# Mutating an antibody Fv against an Asgard ferredoxin:thioredoxin reductase

A tryptophan at the very end of the target sequence marked this site, within reach of both antibody chains. The target was ferredoxin:thioredoxin reductase from the Asgard group, possibly a single domain of it, and the site combined helical surface with loops rich in prolines and acidic residues. Nothing was measured in a lab: every structure and every outcome here was computed.

Target: MKEKTAEDVSKYVKQVADKRGWILHPNDDGTLDMLVDGLKDYYNRVGYFNCPCRDSYEDMKFDRDIMCPCDYAQPDIDEFGRCYCALFLDPDFDFKVEIEMIPERRPEEKW

Starting Fv: VH: QVQLQQSGPDVVRPGVSVKISCKGSGYPLILYTIHWVKQSHAKSLEWIGVISPSRDKAKYNQKFKGKAAITVDKSSSTAYLELARLTSEDSAIYYCASLNPFLDMSYWGQGTSVTVSS VL: DIVLTQSPATLSVTPGDSVSLSCRASQTVRSKLHWYQQKSHESPRLLIKYVSQRLSGIPSRFSGSGSGTDFTLSINSVETEDFGMYFCQQDRRHITTFGAGTKLELK

Numbering runs sequentially along each chain. Binder residues are marked VH or VL, and unmarked residues belong to the target. Each mutant was made from the current lead, initially the starting Fv, and compared with it.

## 1. VH 100 and VL 30

The first mutant combined N to L at VH position 100 with R to P at VL position 30. The asparagine had hydrogen-bonded to the P52 backbone, and the arginine had formed a salt bridge with D59. The pair rendered the binder less potent in the prediction. Both interactions vanished and the pose shifted, probably because neither replacement had a polar side chain to offer.

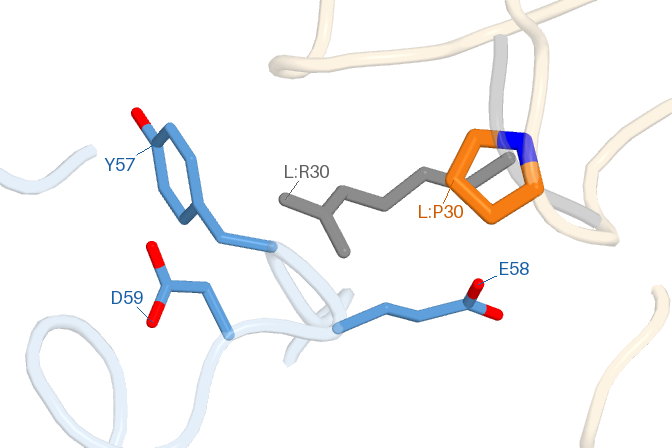
R to P at VL position 30 near Y57, E58 and D59, with the old side chain gray, the new one orange and target residues blue. In every panel, a dashed line is a polar contact in that particular model; the text counts only contacts that most of the models share.

## 2. VH 29 and VH 52

L to N at VH position 29 came with S to R at VH position 52. The leucine had rested on I99, while the serine had only brushed Y84 and M101. The expected effect on affinity was detrimental. The arginine gained a salt bridge with D55 and contact with W111, but the asparagine left I99, and VL H94 lost its bond to the D55 backbone. The new charge pair apparently did not cover those losses.

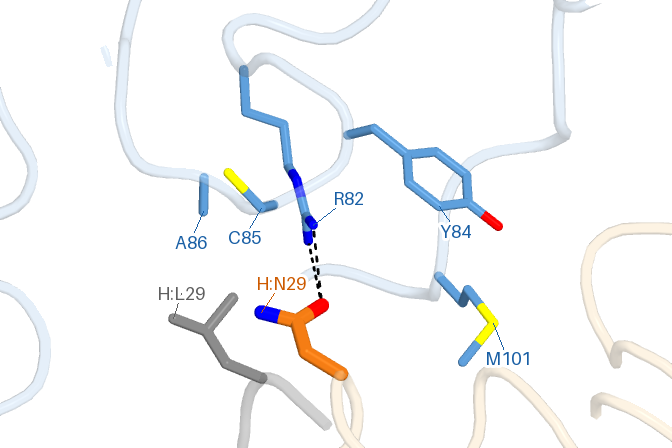
L to N at VH position 29 near R82, Y84 and M101, with the old binder overlaid on the new pose.

## 3. VH 54 and VL 31

This mutant carried S to I at VH position 54 and S to R at VL position 31. The VH serine had lain against Y84 and P103, bonding to the backbone of I102 and E104; the VL serine had hydrogen-bonded to R45 and E58. Once both were replaced, the modelled interaction weakened sharply. The isoleucine settled against C53 and Y84 without the E104 bond, and the arginine merely grazed E58. Both sites may have been too tight for larger residues.

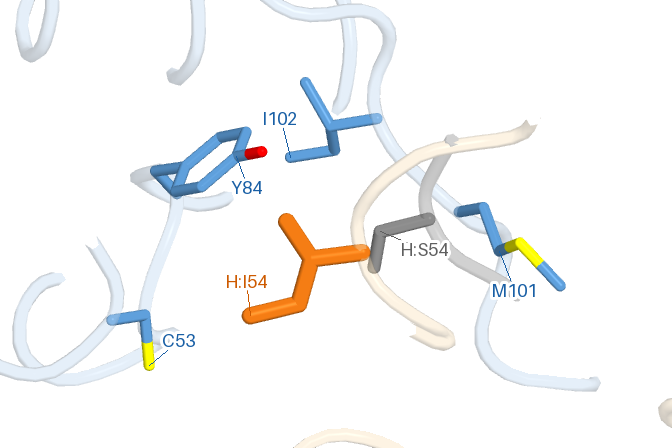
S to I at VH position 54 beside C53, Y84 and I102, with the old binder overlaid on the new pose.

## 4. VL 50 and VL 92

Y to V at VL position 50 accompanied R to V at VL position 92. The tyrosine had leaned on R45, and the arginine had just reached Y57. Engineered into the current lead, the mutations greatly loosened predicted binding. VL V50 still met R45, VL V92 made no lasting contact, and VH F102 left G38. A valine covers less of an arginine than a ring does, but these modest changes did not explain so large a drop.

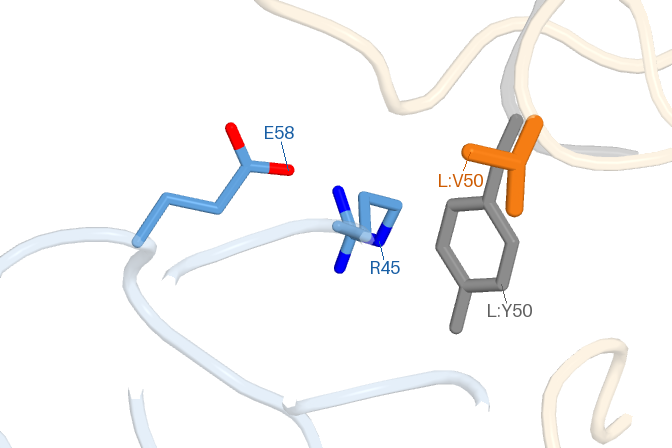
Y to V at VL position 50, with R45 and E58.

## 5. VH 29 and VH 56

Here L to F at VH position 29 was paired with D to G at VH position 56. The leucine had contacted I99, and the aspartate had skimmed W111. The mutant was predicted to bind far less tightly than the current lead. Neither new residue held on to the target. The ring may have fitted poorly, or glycine may have made CDR-H2 too flexible.

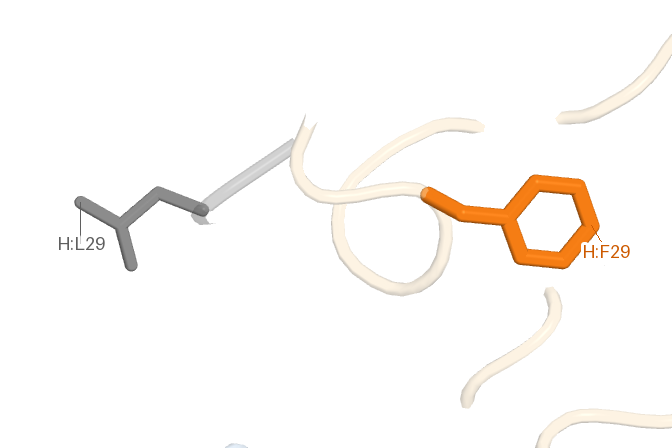
L to F at VH position 29, with the old binder overlaid on the new pose and no target residue near enough to draw.

## 6. VH 102 and VL 31

The mutations were F to Y at VH position 102 and S to Y at VL position 31. The phenylalanine had nestled among G38, L39, Y42, N50 and P52, and the serine had bonded to R45 and E58. Binding dropped steeply in the model. VH Y102 kept only Y42 and P52, while VL Y31 lost the serine's hydrogen bonds. Crowding at either site was a plausible cause.

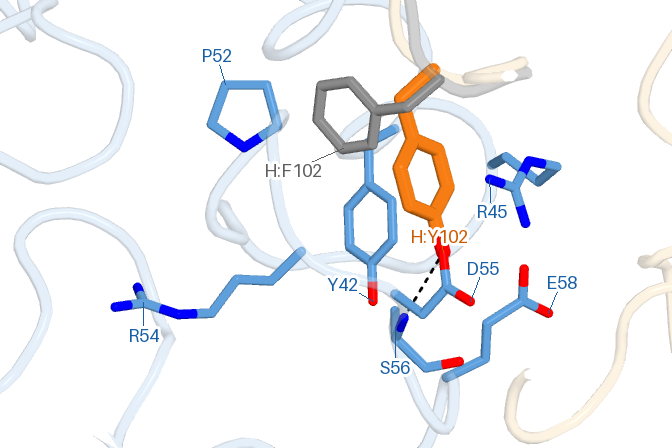
F to Y at VH position 102, with nearby target residues including Y42, R45 and P52.

## 7. VH 54 and VH 57

S to R at VH position 54 joined K to Y at VH position 57. The serine had sat against Y84 and P103, and the lysine had formed a salt bridge with E108. Together they rendered the binder much less potent, as computed. The arginine kept the backbone bond to E104 but brought its charge close to R82, and the tyrosine traded E108 for W111. Repulsion and bulk likely contributed, since VH K59 also lost its bond to W111.

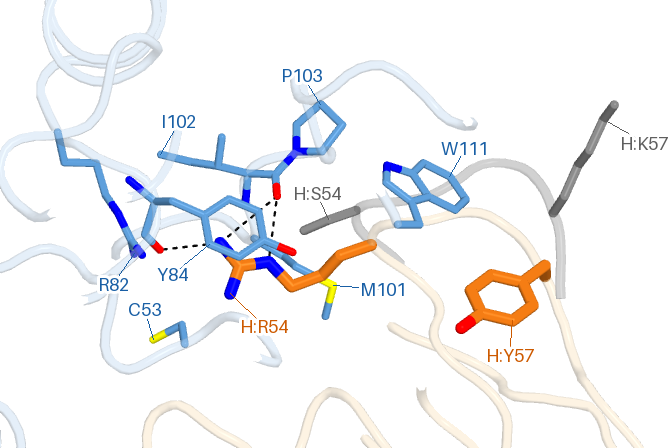
S to R at VH position 54 and K to Y at VH position 57, with R82, Y84, M101 and W111.

## 8. VH 102 and VH 103

Neighbors in CDR-H3 changed together: F to L at VH position 102 and L to I at VH position 103. The phenylalanine had filled the pocket around G38 and Y42, and the leucine had covered M34, L35 and P52. The predicted effect on affinity was unfavorable. VH L102 gave up L39 and N50, and VH I103 retained only M34. Both remained hydrophobic, which suggested that shape mattered here.

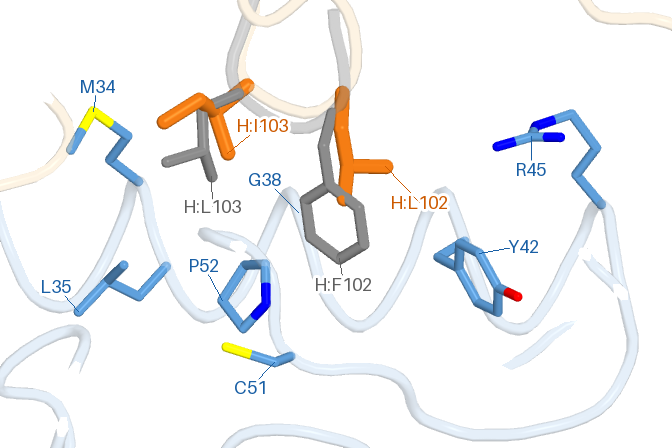
F to L at VH position 102 and L to I at VH position 103, with M34, L35, G38, Y42 and P52.

## 9. VH 55 and VL 53

R to N at VH position 55 was combined with Q to W at VL position 53. The arginine had lain along E104 and W111, salt-bridging the former despite the nearby R54; the glutamine had hardly reached R45. With these introduced, the computed interaction became far weaker. The tryptophan met N44 and R45, but the asparagine lost touch with the target, and VH S54 and VH K57 lost their bonds to E104 and E108. Asparagine was probably too short to support this loop.

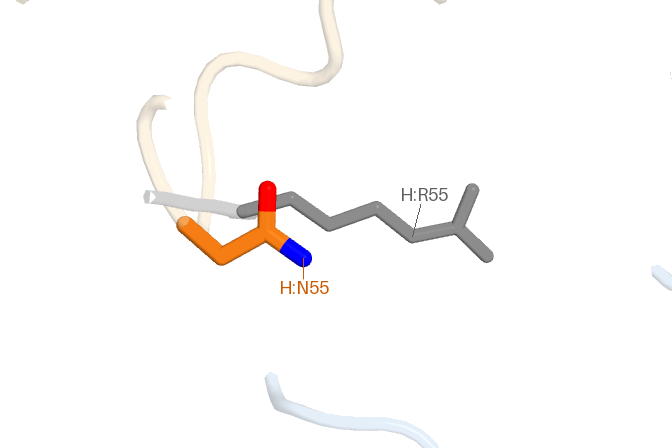
R to N at VH position 55, with the old binder overlaid on the new pose and no target residue near enough to draw.

## 10. VH 55 and VL 31

This mutant had R to K at VH position 55 and S to G at VL position 31, replacing the partner of E104 and W111 and the partner of R45 and E58. In the current lead, the pair loosened modelled binding. Lysine still lay on E104 and W111 but formed no salt bridge, glycine made no stable contact, and the pose moved. Keeping the positive charge was apparently not enough, though the missing hydroxyl could equally have been responsible.

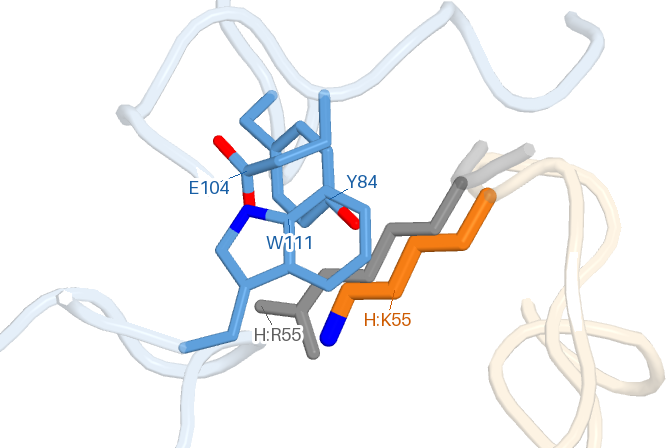
R to K at VH position 55, with Y84, E104 and W111.

## 11. VH 103 and VL 92

L to N at VH position 103 came with R to K at VL position 92. The leucine had spanned M34, L35 and P52, whereas the arginine had lightly touched Y57. This mutant was expected to bind much less tightly than the current lead. The asparagine reached only M34, the lysine had no regular partner, and VH F102 slipped off Y42. A polar amide likely suited the hydrophobic patch poorly, although VL R92 had also been replaced in mutant 4 and may have mattered.

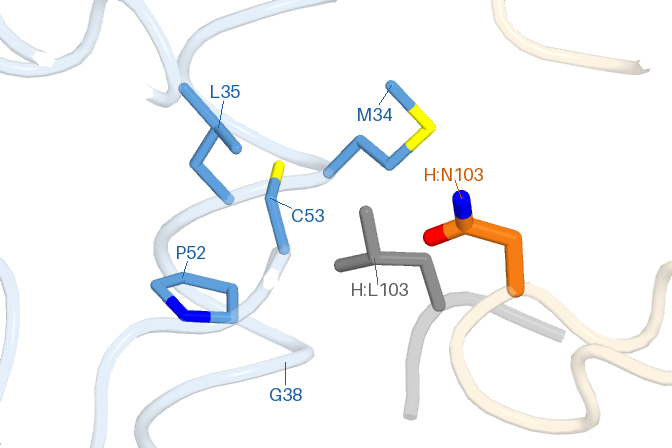
L to N at VH position 103, with M34, L35 and P52.

## 12. VH 55 and VH 56

The mutations were R to E at VH position 55 and D to S at VH position 56. The arginine had paired with E104, and the aspartate had brushed W111. Binding fell in the model. Glutamate still lay against E104 and W111, but now set like charges together, and the serine made no lasting contact. That repulsion may explain why VH S54 lost its backbone bond to E104.

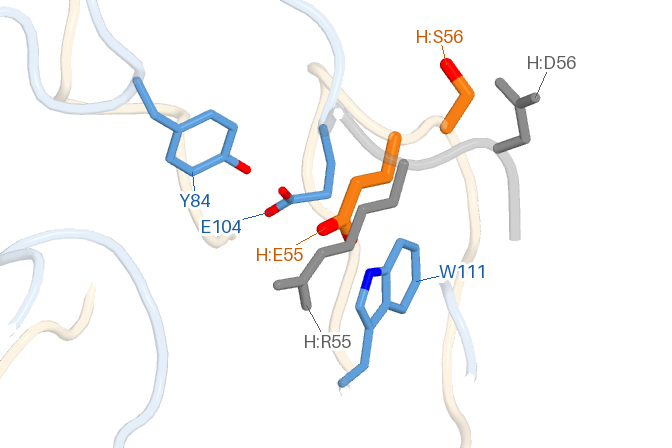
R to E at VH position 55 and D to S at VH position 56, with Y84, E104 and W111.

## 13. VH 30 and VH 102

I to F at VH position 30 was paired with F to Q at VH position 102. The isoleucine had no consistent target contact; the phenylalanine had touched G38, L39, Y42, N50 and P52. The mutations rendered the binder more potent in the prediction, and both were carried forward in a new lead.

Glutamine stayed against G38, Y42 and P52 while hydrogen-bonding to the G38 backbone and to both backbone and side chain of N50. The pocket thus seemed to offer polar partners that a ring could not use. VH F30 had no stable contact in this model, but its contribution was not isolated.

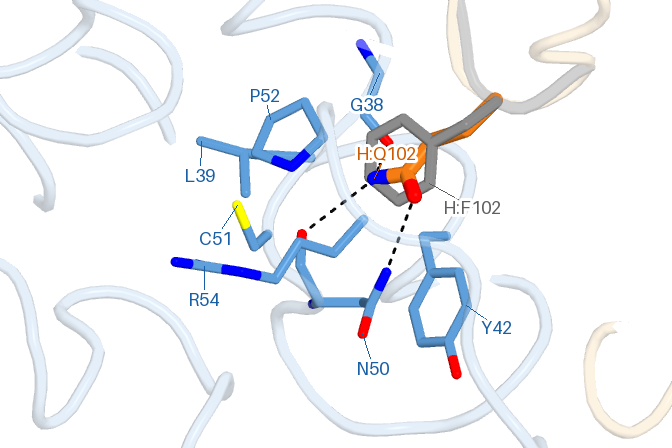
F to Q at VH position 102, with G38, Y42, N50 and P52.

## 14. VH 32 and VL 31

Y to H at VH position 32 accompanied S to T at VL position 31. In the current lead, the tyrosine had rested on C53 and the serine had bonded to R45 and E58. The predicted effect on affinity was beneficial, and this mutant became the current lead.

Histidine kept C53 and added packing and a hydrogen bond with Y84. Threonine preserved the serine's bonds, pressed against R45 and added a backbone-mediated bond with E58. Unlike arginine, tyrosine or glycine, it offered a hydroxyl at the same reach, which probably suited the site. Either mutation could have driven the gain.

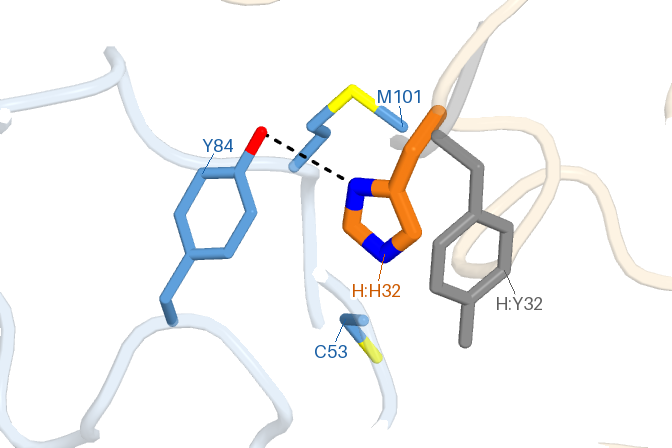
Y to H at VH position 32, with C53, Y84 and M101.

## 15. VH 53 and VH 54

This mutant carried P to L at VH position 53 and S to T at VH position 54. The proline had touched M101; the serine had lain among Y84, M101, P103 and E104, bonding to Y84 and the E104 backbone. Once they were replaced, the modelled interaction persisted about unaltered, and the current lead stayed. The new residues reproduced those contacts, suggesting that a small hydroxyl side chain sufficed at VH position 54.

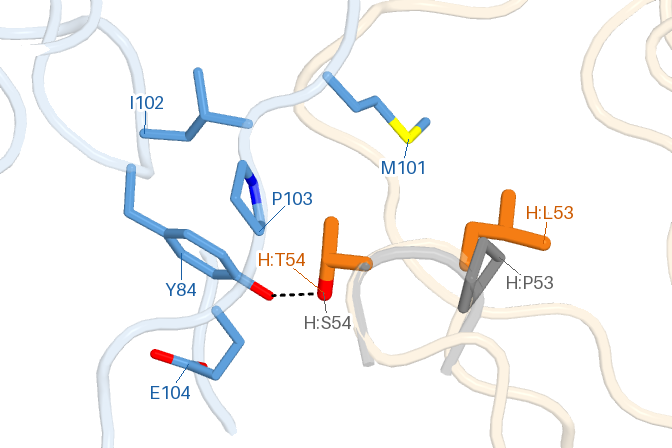
P to L at VH position 53 and S to T at VH position 54, with Y84, M101, P103 and E104.

## 16. VH 54 and VL 93

S to T at VH position 54 returned, now with R to L at VL position 93. The serine had bonded to Y84 and E104, and the arginine had lain on Y57. Built into the current lead, the pair roughly preserved predicted binding and was not kept. Threonine again held those bonds, and leucine took over Y57, so that contact seemed not to need a charge.

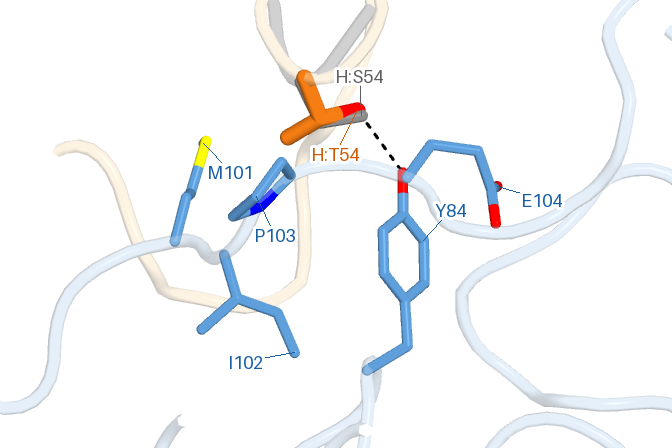
S to T at VH position 54, with Y84, I102, P103 and E104.

## 17. VH 105 and VL 51

M to Q at VH position 105 joined V to I at VL position 51. The methionine had contacted M34, while the valine had no regular target partner. The mutant was predicted to bind about as tightly as the current lead, which was retained. Glutamine only grazed M34 and isoleucine made no stable contact, so both positions appeared peripheral.

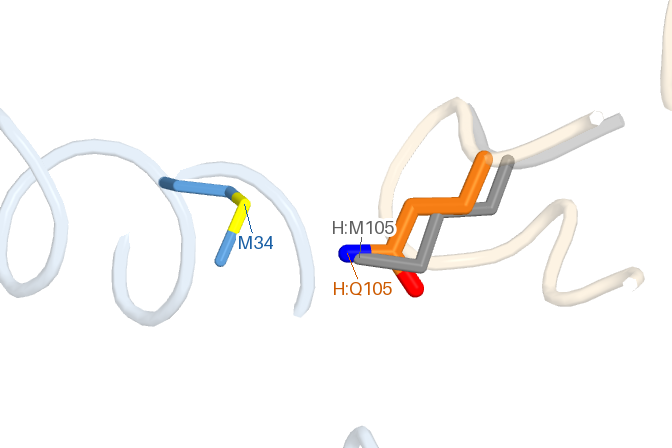
M to Q at VH position 105, with M34.

## 18. VH 31 and VH 57

L to I at VH position 31 came with K to A at VH position 57. The leucine had skimmed M101, and the lysine had lain against E108 and W111. Binding held about steady in the model, and neither mutation was adopted. Isoleucine still skimmed M101, while alanine kept W111 and lost E108. The lysine, which no longer formed a salt bridge in the current lead, was apparently dispensable.

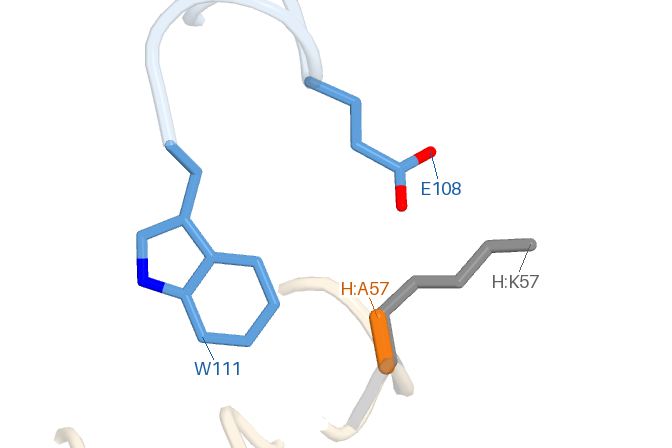
K to A at VH position 57, with E108 and W111.

## The best design and what the target favors

Mutant 14 was the best overall and was predicted to bind far better than the starting Fv, with a confidently modelled interface. It carried I to F at VH position 30, Y to H at VH position 32, F to Q at VH position 102 and S to T at VL position 31. In its final model, VH F30 also rested on T31, M34 and C53.

Final Fv: VH: QVQLQQSGPDVVRPGVSVKISCKGSGYPLFLHTIHWVKQSHAKSLEWIGVISPSRDKAKYNQKFKGKAAITVDKSSSTAYLELARLTSEDSAIYYCASLNPQLDMSYWGQGTSVTVSS VL: DIVLTQSPATLSVTPGDSVSLSCRASQTVRTKLHWYQQKSHESPRLLIKYVSQRLSGIPSRFSGSGSGTDFTLSINSVETEDFGMYFCQQDRRHITTFGAGTKLELK

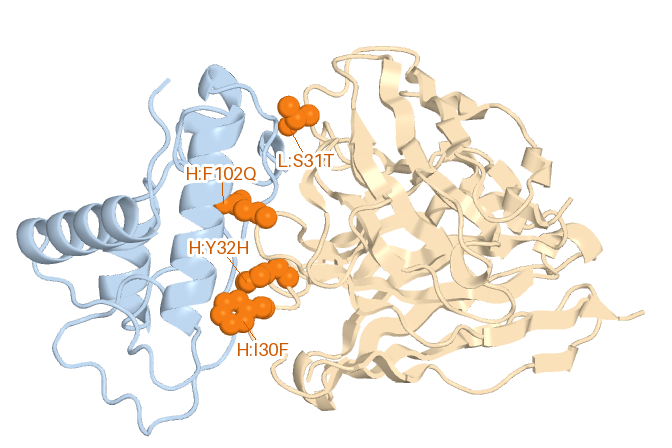
The whole final complex, with the target pale blue, the binder pale orange and side chains that differ from the start as orange spheres.

Because mutations came in pairs, the preferences at single positions remain inferences. In CDR-H3, the predictions favored glutamine at VH 102 to bond with G38 and N50, leucine at VH 103 to cover M34, L35 and P52, and asparagine at VH 100 for the P52 backbone. Around Y84 they favored histidine at VH 32 and serine or threonine at VH 54. Arginine at VH 55 suited E104 and W111, leucine at VH 29 suited I99, and threonine at VL 31 with tyrosine at VL 50 suited the R45 and E58 region.

The predictions left room for variation at VH 31, 53, 57 and 105 and at VL 51 and 93. They argued against bulky residues at VH 54 and VL 31, short or acidic ones at VH 55, and a polar or β-branched one at VH 103. Overall, they favored compact hydrogen-bonding side chains in the tight polar sites and well-fitted leucines on the hydrophobic patches.